Student: The target is the C-terminal domain-containing protein of the bacterial AbiEi antitoxin group, and the binder is a nanobody, numbered sequentially along its chain.

The target sequence: MSTAQNVREHVERNPVRRFISPASIPGSRRAVDCEMSRLAAAGEVVRVRKGLYWKGPKTRAGMPLPRPSEVALEIAGLGSGPSGLSAAQSLGLSTQVPAIEQVAVAGRVPAPIVGVRFVSRSIERRIAGLHPVEVALLEVLRAGPGVVEAPWSDVAGAARRLAESGAIRPELLAQQLARDYHVAARGRFDELGLDQAVRA

The starting nanobody: QVQLQESGGGLVQPGGSLRLSCAASGTSGVLKFVGWYRQAPGKERELVASILSSGFTGYAESVEGRFTISRDNVKNTLYLQMNSLKPEDTAMYYCRDFLSGSWGQGTQVTVSS

Co-folded model of the target and the binder:
Amino acid sequence: MSTAQNVREHVERNPVRRFISPASIPGSRRAVDCEMSRLAAAGEVVRVRKGLYWKGPKTRAGMPLPRPSEVALEIAGLGSGPSGLSAAQSLGLSTQVPAIEQVAVAGRVPAPIVGVRFVSRSIERRIAGLHPVEVALLEVLRAGPGVVEAPWSDVAGAARRLAESGAIRPELLAQQLARDYHVAARGRFDELGLDQAVRA
Amino acid sequence: QVQLQESGGGLVQPGGSLRLSCAASGTSGVLKFVGWYRQAPGKERELVASILSSGFTGYAESVEGRFTISRDNVKNTLYLQMNSLKPEDTAMYYCRDFLSGSWGQGTQVTVSS
């Protein structure tokens, strides 16, 4: 099977709304890059930046670009998630739409993305394998009541439901906060009362 | 308030694909913070994929790279595209709205030769 056919099959198998890295496709780099460029010209993918393509939905207006937050998560990796008002929005605790998405990354911030403001957090979030929902909760606890539209007690209810369903892992979050020296976030976490929810 | 209805399950051979759908209805049926769970016989229900209102997604390690969660806000529908299915993916699959705590009734996925 030719390199061009390998590239076409890889793209065809790739789900819509997912990124494609040409580096992951077998073949000479020149041949892979050439075919990826051809597919982009044909509207089968969109080139987001060097080495990164996007397979979006096809529309009459073409293939829309991914949201800045989607690009941010792809390049920031494990332990990343929304921060500040973006975190509150992500959890349904605010309806306000920030002009710039905030993204917390585990470790060094990546290359800039227009419309995204990165903040650096402990690498321990990546080591622990935190899910974006867990990052979002930690970031709401750091930011405090000012980023939520509902009473702060609604945050506790939401967190308990997440813990009961296994979407967040309270023991892991407590460990992150113990390492984080953010006294207010730790206090707010303790106020959530998640000890009892762990076994539900 | 929120009512969830899964569909798209079925019998498929190893390596095959399925697309699950979860339609939401009710007075507050806008899907914002939602996920897919699965429960195999004799096992605890586990979260396999989630999507935040901002569009951030998370996946269990066991399905990473094979499953894709997505949402259509116009149709108020959550999807789970499942590729490269394995026998260990056999389970009842449920969608959940995390804010209301509501569950769907589930749809069975069976992967066998």
């Amino acid at each position: 099977m030719s390199t061009a056919q390998n590239v076409r099959e890889h793209v065809e198998r790739n789900p819509v709304r997912r990124f494609i890295s040409p580096a992951s496709i077998p073949g000479s780099r020149r041949a892979v890059d050439c075919e990826m460029s051809r597919l982009a010209a044909a509207g089968e993918v969109v080139r987001v930046r060097k080495g990164l393509y996007w397979k979006g939905p096809k529309t009459r207006a073409g293939m829309p670009l991914p949201r800045p937050s989607e690009v941010a998560l792809e390049i920031a990796g494990l332990g990343s998630g929304p921060s500040g008002l973006s975190a509150a929005q992500s959890l349904g605790l605010s309806t306000q739409v920030p002009a710039i998405e905030q993204v917390a990354v585990a470790g060094r911030v990546p290359a800039p993305i227009v419309g995204v403001r990165f903040v650096s957090r402990s690498i321990e979030r990546r080591i622990a394998g935190l899910h974006p929902v867990e990052v979002a909760l930690l970031e709401v606890l750091r930011a405090g009541p000012g980023v939520v539209e509902a009473p702060w007690s609604d945050v506790a209810g939401a967190a308990r439901r997440l813990a009961e369903s296994g979407a967040i892992r309270p023991e892991l979050l407590a460990q992150q906060l113990a390492r984080d020296y953010h006294v207010a976030a730790r206090g707010r976490f303790d106020e959530l009362g998640l000890d009892q929810a762990v076994r539900a | 308030q929120v009512q969830l209805q899964e569909s798209g399950g079925g019998l498929v051979q190893p390596g095959g694909s399925l697309r699950l759908s979860c339609a939401a209805s009710g007075t507050s049926g806008v899907l914002k913070f939602v996920g897919w769970y699965r429960q195999a016989p004799g096992k605890e229900r586990e979260l396999v994929a989630s999507i935040l209102s901002s569009g951030f997604t998370g996946y269990a390690e066991s399905v990473e790279g094979r499953f894709t969660i997505s949402r259509d806000n116009v149709k108020n529908t959550l999807y789970l595209q499942m590729n490269s299915l394995k026998p260990e993916d056999t389970a009842m699959y449920y969608c959940r709205d995390f804010l209301s705590g509501s569950w769907g009734q589930g749809t069975q996925v069976t992967v066998s030769s």

What is the site like?

Tutor: It is mostly helices and loops. The nanobody's CDR2 lies against target P82, S90 and P132, while CDR3 meets the region around target L162 and S165. All structures and binding outcomes here are computational estimates, and none has been measured.

Student: In CDR2, L52 rests on target P82, S90, P132 and V133, and G55 grazes target R67. Verdict on L52Y+G55D?

Tutor: Strongly detrimental, by prediction. No reliable pose emerges. Tyrosine may crowd the site, or aspartate may strain a turn that suits glycine, but this mutant cannot separate them.

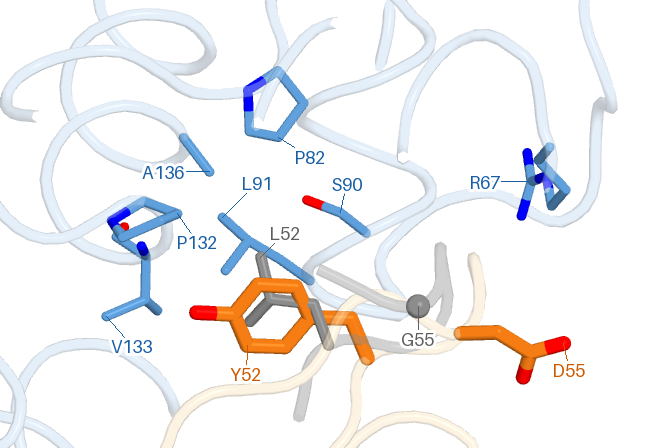
L52Y+G55D near target R67, P82, S90, P132 and V133, with old side chains gray, new ones orange and target residues blue. Each close-up shows one of several predicted models, with close polar atoms joined by dashes; the text goes by what most predictions agree on, which may be fewer bonds.

Student: Does L52F alone, at that same contact, give the target a stronger partner than the incumbent, still our starting design?

Tutor: No, a far weaker one is predicted, again without a dependable pose. Both aromatic mutants fare badly, so I infer that the space fits a branched leucine better than a rigid ring.

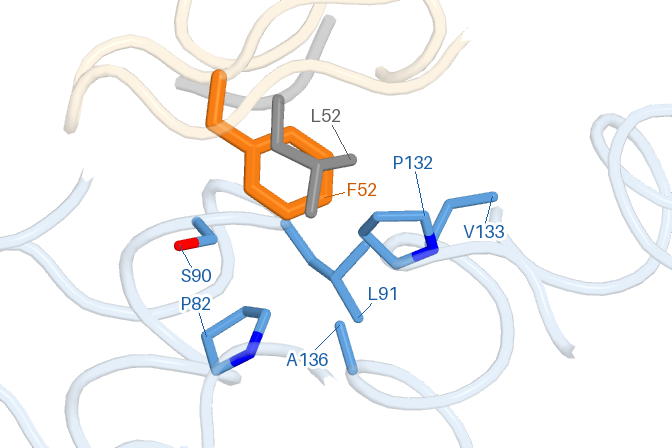
L52F beside target P82, S90, P132 and V133.

Student: G101 in CDR3 has no lasting target contact. Is G101M a gain or a loss?

Tutor: Seemingly a loss in predicted binding. Methionine reaches target R161, but binder F33 leaves target L91, and binder R96 loses its hydrogen bond to target S165. Replacing the flexible glycine may disturb the loop.

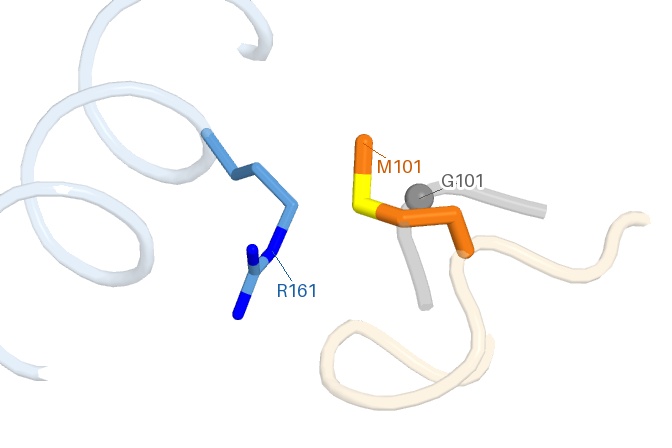
G101M beside target R161.

Student: F33 in CDR1 touches target L91, V133 and L162. F56 in CDR2 covers target S69, L73, G81, P82, V103 and P132. Verdict on F33Y+F56S?

Tutor: Heavily detrimental in the model, which cannot place the binder with confidence. Serine gives up a broad nonpolar surface, and tyrosine brings a hydroxyl into greasy surroundings. Either could be responsible.

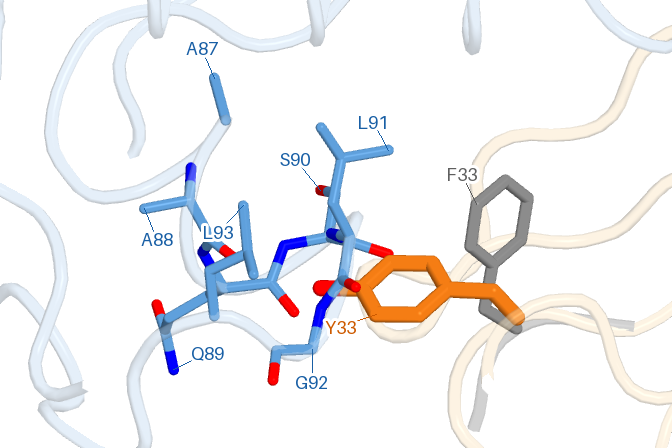
F33Y laid onto the earlier design's pose, near target S90, L91 and G92.

Student: In CDR3, L99 leans on target L91, and S100 has no steady contact. Does L99F+S100D make a stronger partner?

Tutor: Yes, a stronger one is predicted, and it becomes the incumbent. F99 lies against target A158, R161 and L162, while D100 only brushes R161. Binder F98 gains a backbone hydrogen bond to target S165, though binder R96 loses its bond there and F33 leaves target V133 and L162. The ring may cover the helix better, and the acid may complement the arginine, but neither can take sole credit.

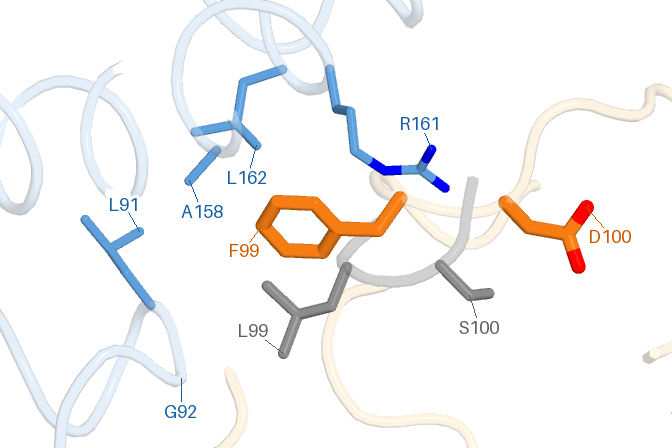
L99F+S100D near target L91, A158, R161 and L162.

Student: Besides that backbone bond, binder F98 now contacts target V133, L162 and A167. Is F98I a gain or a loss?

Tutor: A large predicted loss. I98 holds only target L162, and neighboring binder F99 loses its contact with that leucine. A shorter, branched side chain probably fills this hydrophobic patch less well.

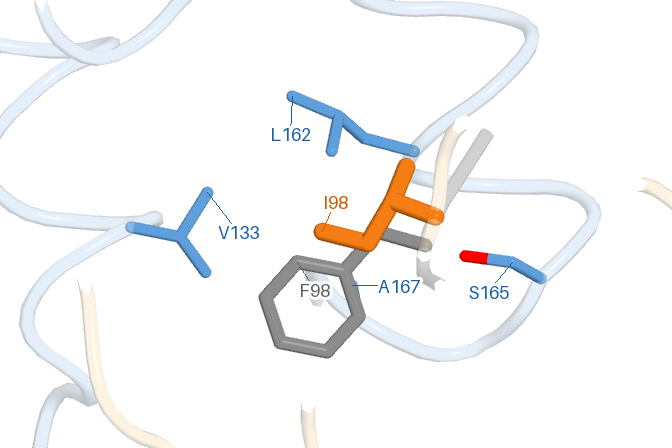
F98I among target V133, L162, S165 and A167.

Student: G58 in CDR2 just skims target H131 and P132. Verdict on G58F?

Tutor: Detrimental, as computed. The ring settles on target H131, but framework L47 loses that contact, and binder F33 and Y37 part from target L91 and G166 respectively. Other contacts form, yet the added bulk seems to displace useful ones.

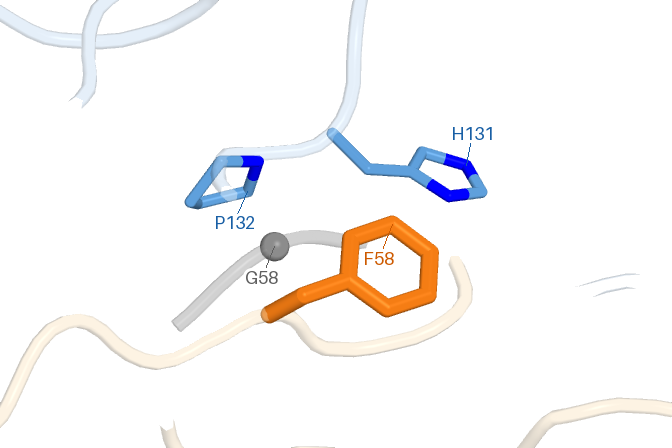
G58F beside target H131 and P132.

Student: R96 in CDR3 still rests against target S165. Does R96I make a stronger partner?

Tutor: No, the prediction is much weaker, with no trustworthy pose. That lone contact hardly explains it. Arginine might support the loop's shape or complement the nearby target E164.

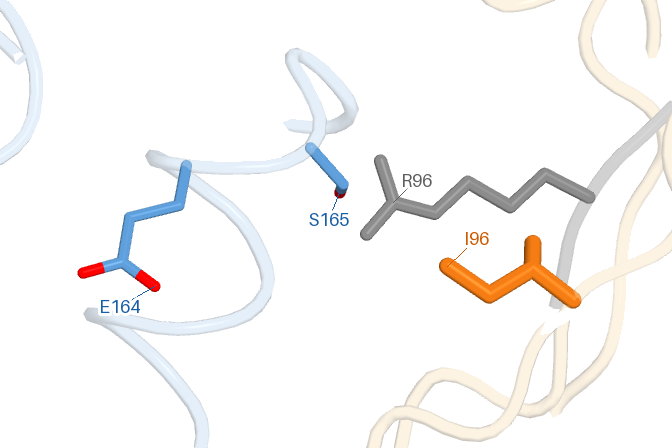
R96I near target E164 and S165.

Student: Take R96 at target S165 again, along with F98 on target V133, L162 and A167. Is R96M+F98N a gain or a loss?

Tutor: A severe predicted loss, and the placement is uncertain. Methionine keeps much of the length but drops the charge, while asparagine puts a small polar group on a hydrophobic patch. Either might suffice.

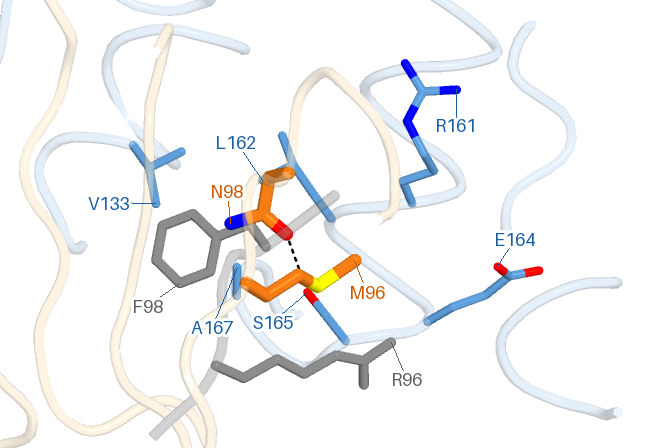
R96M+F98N near target V133, L162, E164, S165 and A167.

Student: Binder S54 hydrogen-bonds to target S90, and binder F99 lies on target A158, R161 and L162. Verdict on S54Y+F99I?

Tutor: Strongly detrimental, the model says. Y54 trades the S90 bond for a backbone bond to target S69 and contact with target V97 and E101. I99 touches target G92 and makes a backbone bond to R161. Binder Y37 and F98 both lose backbone-mediated bonds with target S165. The new contacts apparently do not compensate, though the blame cannot be divided.

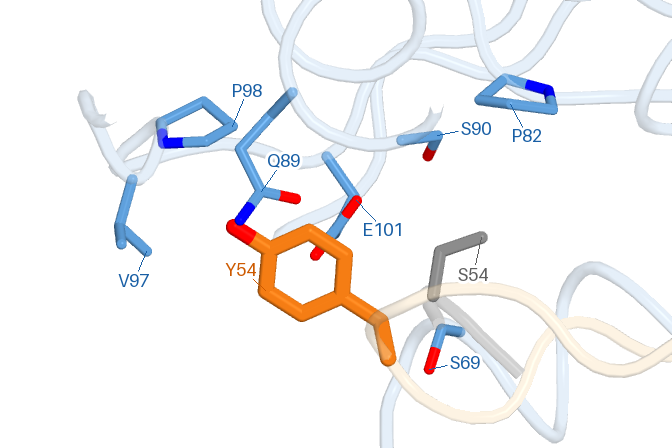
S54Y near target S69, S90, V97 and E101.

Student: Does S54D, replacing only that partner of target S90, make a stronger binder?

Tutor: No, a far weaker one is expected, and no convincing pose forms. Aspartate may be repelled by target E101. Taken with the tyrosine mutant, this suggests a spot suited to a small, neutral hydroxyl group.

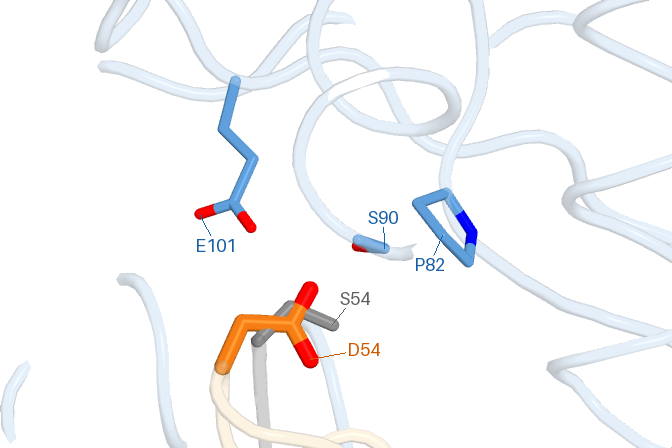
S54D laid onto the earlier design's pose, near target P82, S90 and E101.

Student: Binder F56 currently covers target L73, S80, G81, P82, V103 and P132. Is F56W a gain or a loss?

Tutor: A predicted gain, so W56 joins F99 and D100 in the incumbent. It keeps those contacts except S80. Binder L47 gains a backbone hydrogen bond to target H131, and binder S53 bonds to the backbone of target Q89, although binder L52 leaves P82. The broader indole probably fills this nonpolar surface better and helps seat its neighbors.

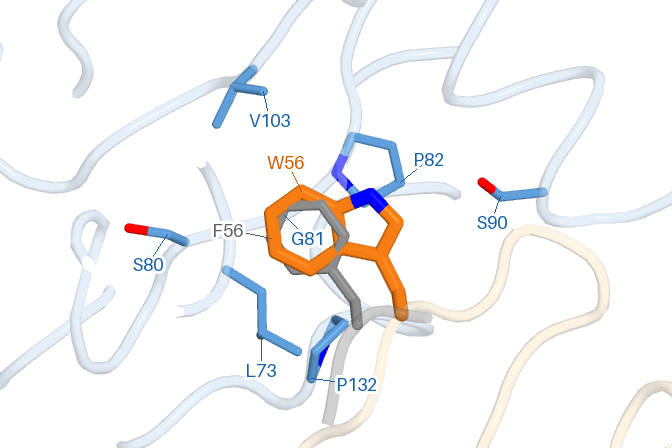
F56W among target L73, G81, P82, V103 and P132.

Student: Binder F98 touches target V133, L162 and A167, and binder F99 touches target A158, R161 and L162. Verdict on F98I+F99L?

Tutor: Very detrimental, by prediction. I98 makes only glancing contacts and loses the backbone bond to target S165. L99 keeps A158 and L162 but not R161. Removing both rings plausibly leaves CDR3 loosely seated.

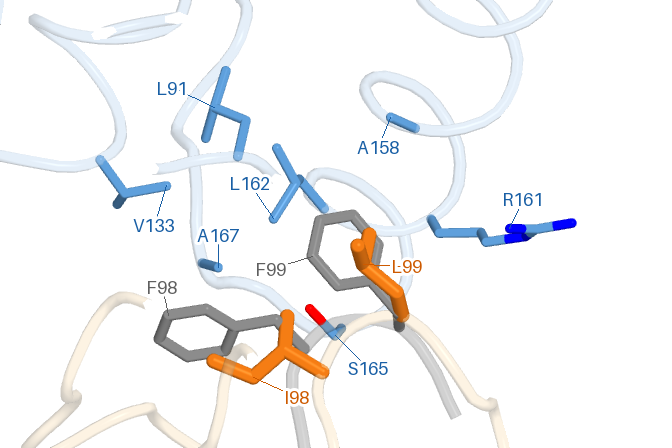
F98I+F99L near target V133, A158, R161, L162 and A167.

Student: Binder G58 still only skims target H131 and P132. Does G58H make a stronger partner?

Tutor: No, a much weaker one in the model. Histidine meets target H131 and the pose shifts. As with phenylalanine, binder F33 leaves target L91 and binder Y37 leaves target G166. There seems to be little room for a ring, polar or not.

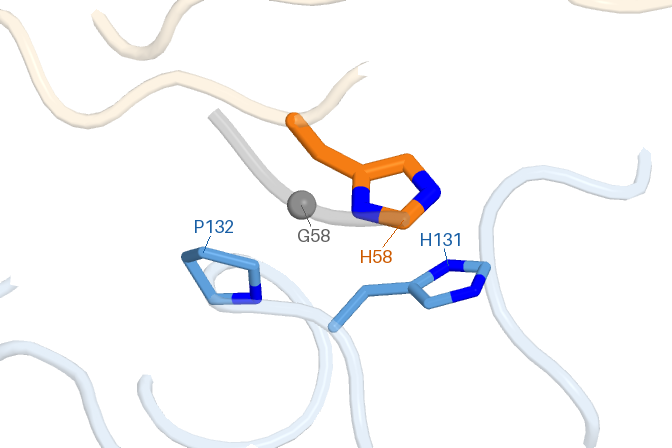
G58H beside target H131 and P132.

Student: Is F99L alone, where the binder meets target A158, R161 and L162, a gain or a loss?

Tutor: Seemingly neither; the prediction is a wash, and the incumbent stays. Leucine retains R161 and L162, while binder F33 regains target V133 and L162, perhaps offsetting what is lost. A ring looks optional here, which cautions against crediting the earlier L99F+S100D gain to phenylalanine alone.

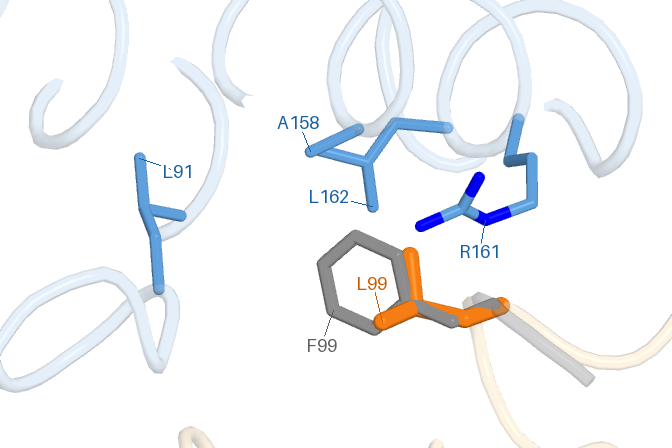
F99L near target A158, R161 and L162.

Student: With W56 present, binder F98 still contacts target V133, L162 and A167 and bonds to S165. Verdict on F98I in this setting?

Tutor: Detrimental in the prediction, though less so than before. Isoleucine keeps those contacts, but binder L47 loses its bond to target H131, F99 leaves target R161, and framework W103 leaves target S165. Touching the same residues need not mean fitting as well, and the ring probably also steadies the surrounding interface.

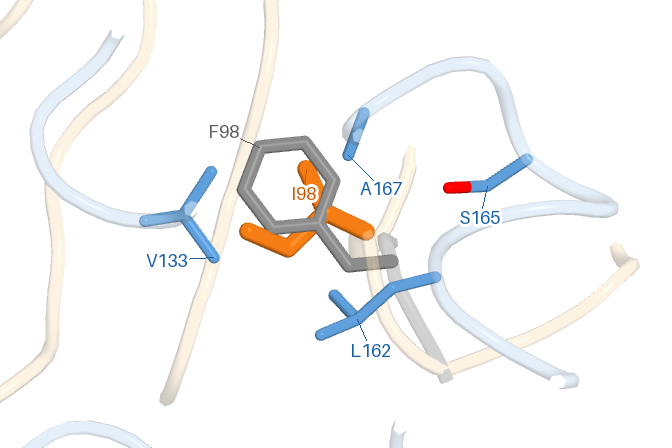
F98I with target V133, L162, S165 and A167.

Student: Which design is best overall?

Tutor: The one carrying F56W+L99F+S100D. It is predicted to bind far better than the start, with a confidently modelled interface.

Its sequence: QVQLQESGGGLVQPGGSLRLSCAASGTSGVLKFVGWYRQAPGKERELVASILSSGWTGYAESVEGRFTISRDNVKNTLYLQMNSLKPEDTAMYYCRDFFDGSWGQGTQVTVSS

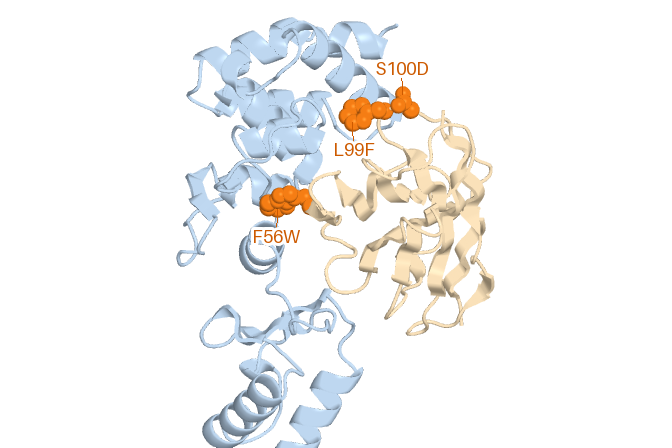
The whole final complex, with the target pale blue, the binder pale orange and the side chains that differ from the start as orange spheres.

Student: What does this target want from a binder?

Tutor: The predictions favor aromatic cover on two nonpolar patches. Binder position 56 does best with tryptophan over target L73, P82, V103 and P132, and position 98 with phenylalanine against target V133, L162 and A167. Position 99 accepts phenylalanine or leucine along target R161 and L162. The best design also has D100, whose separate contribution is unknown, F33 on target L91, and framework Y37 and L47 hydrogen-bonded to target S165 and H131 respectively.

Around those patches, the predictions favor keeping leucine at binder 52, serine at 54 for target S90, arginine at 96, and glycine at 58 and 101. They disfavor rings at 52 or 58, an acid at 54, an uncharged hydrophobic residue at 96, and a smaller side chain at 98.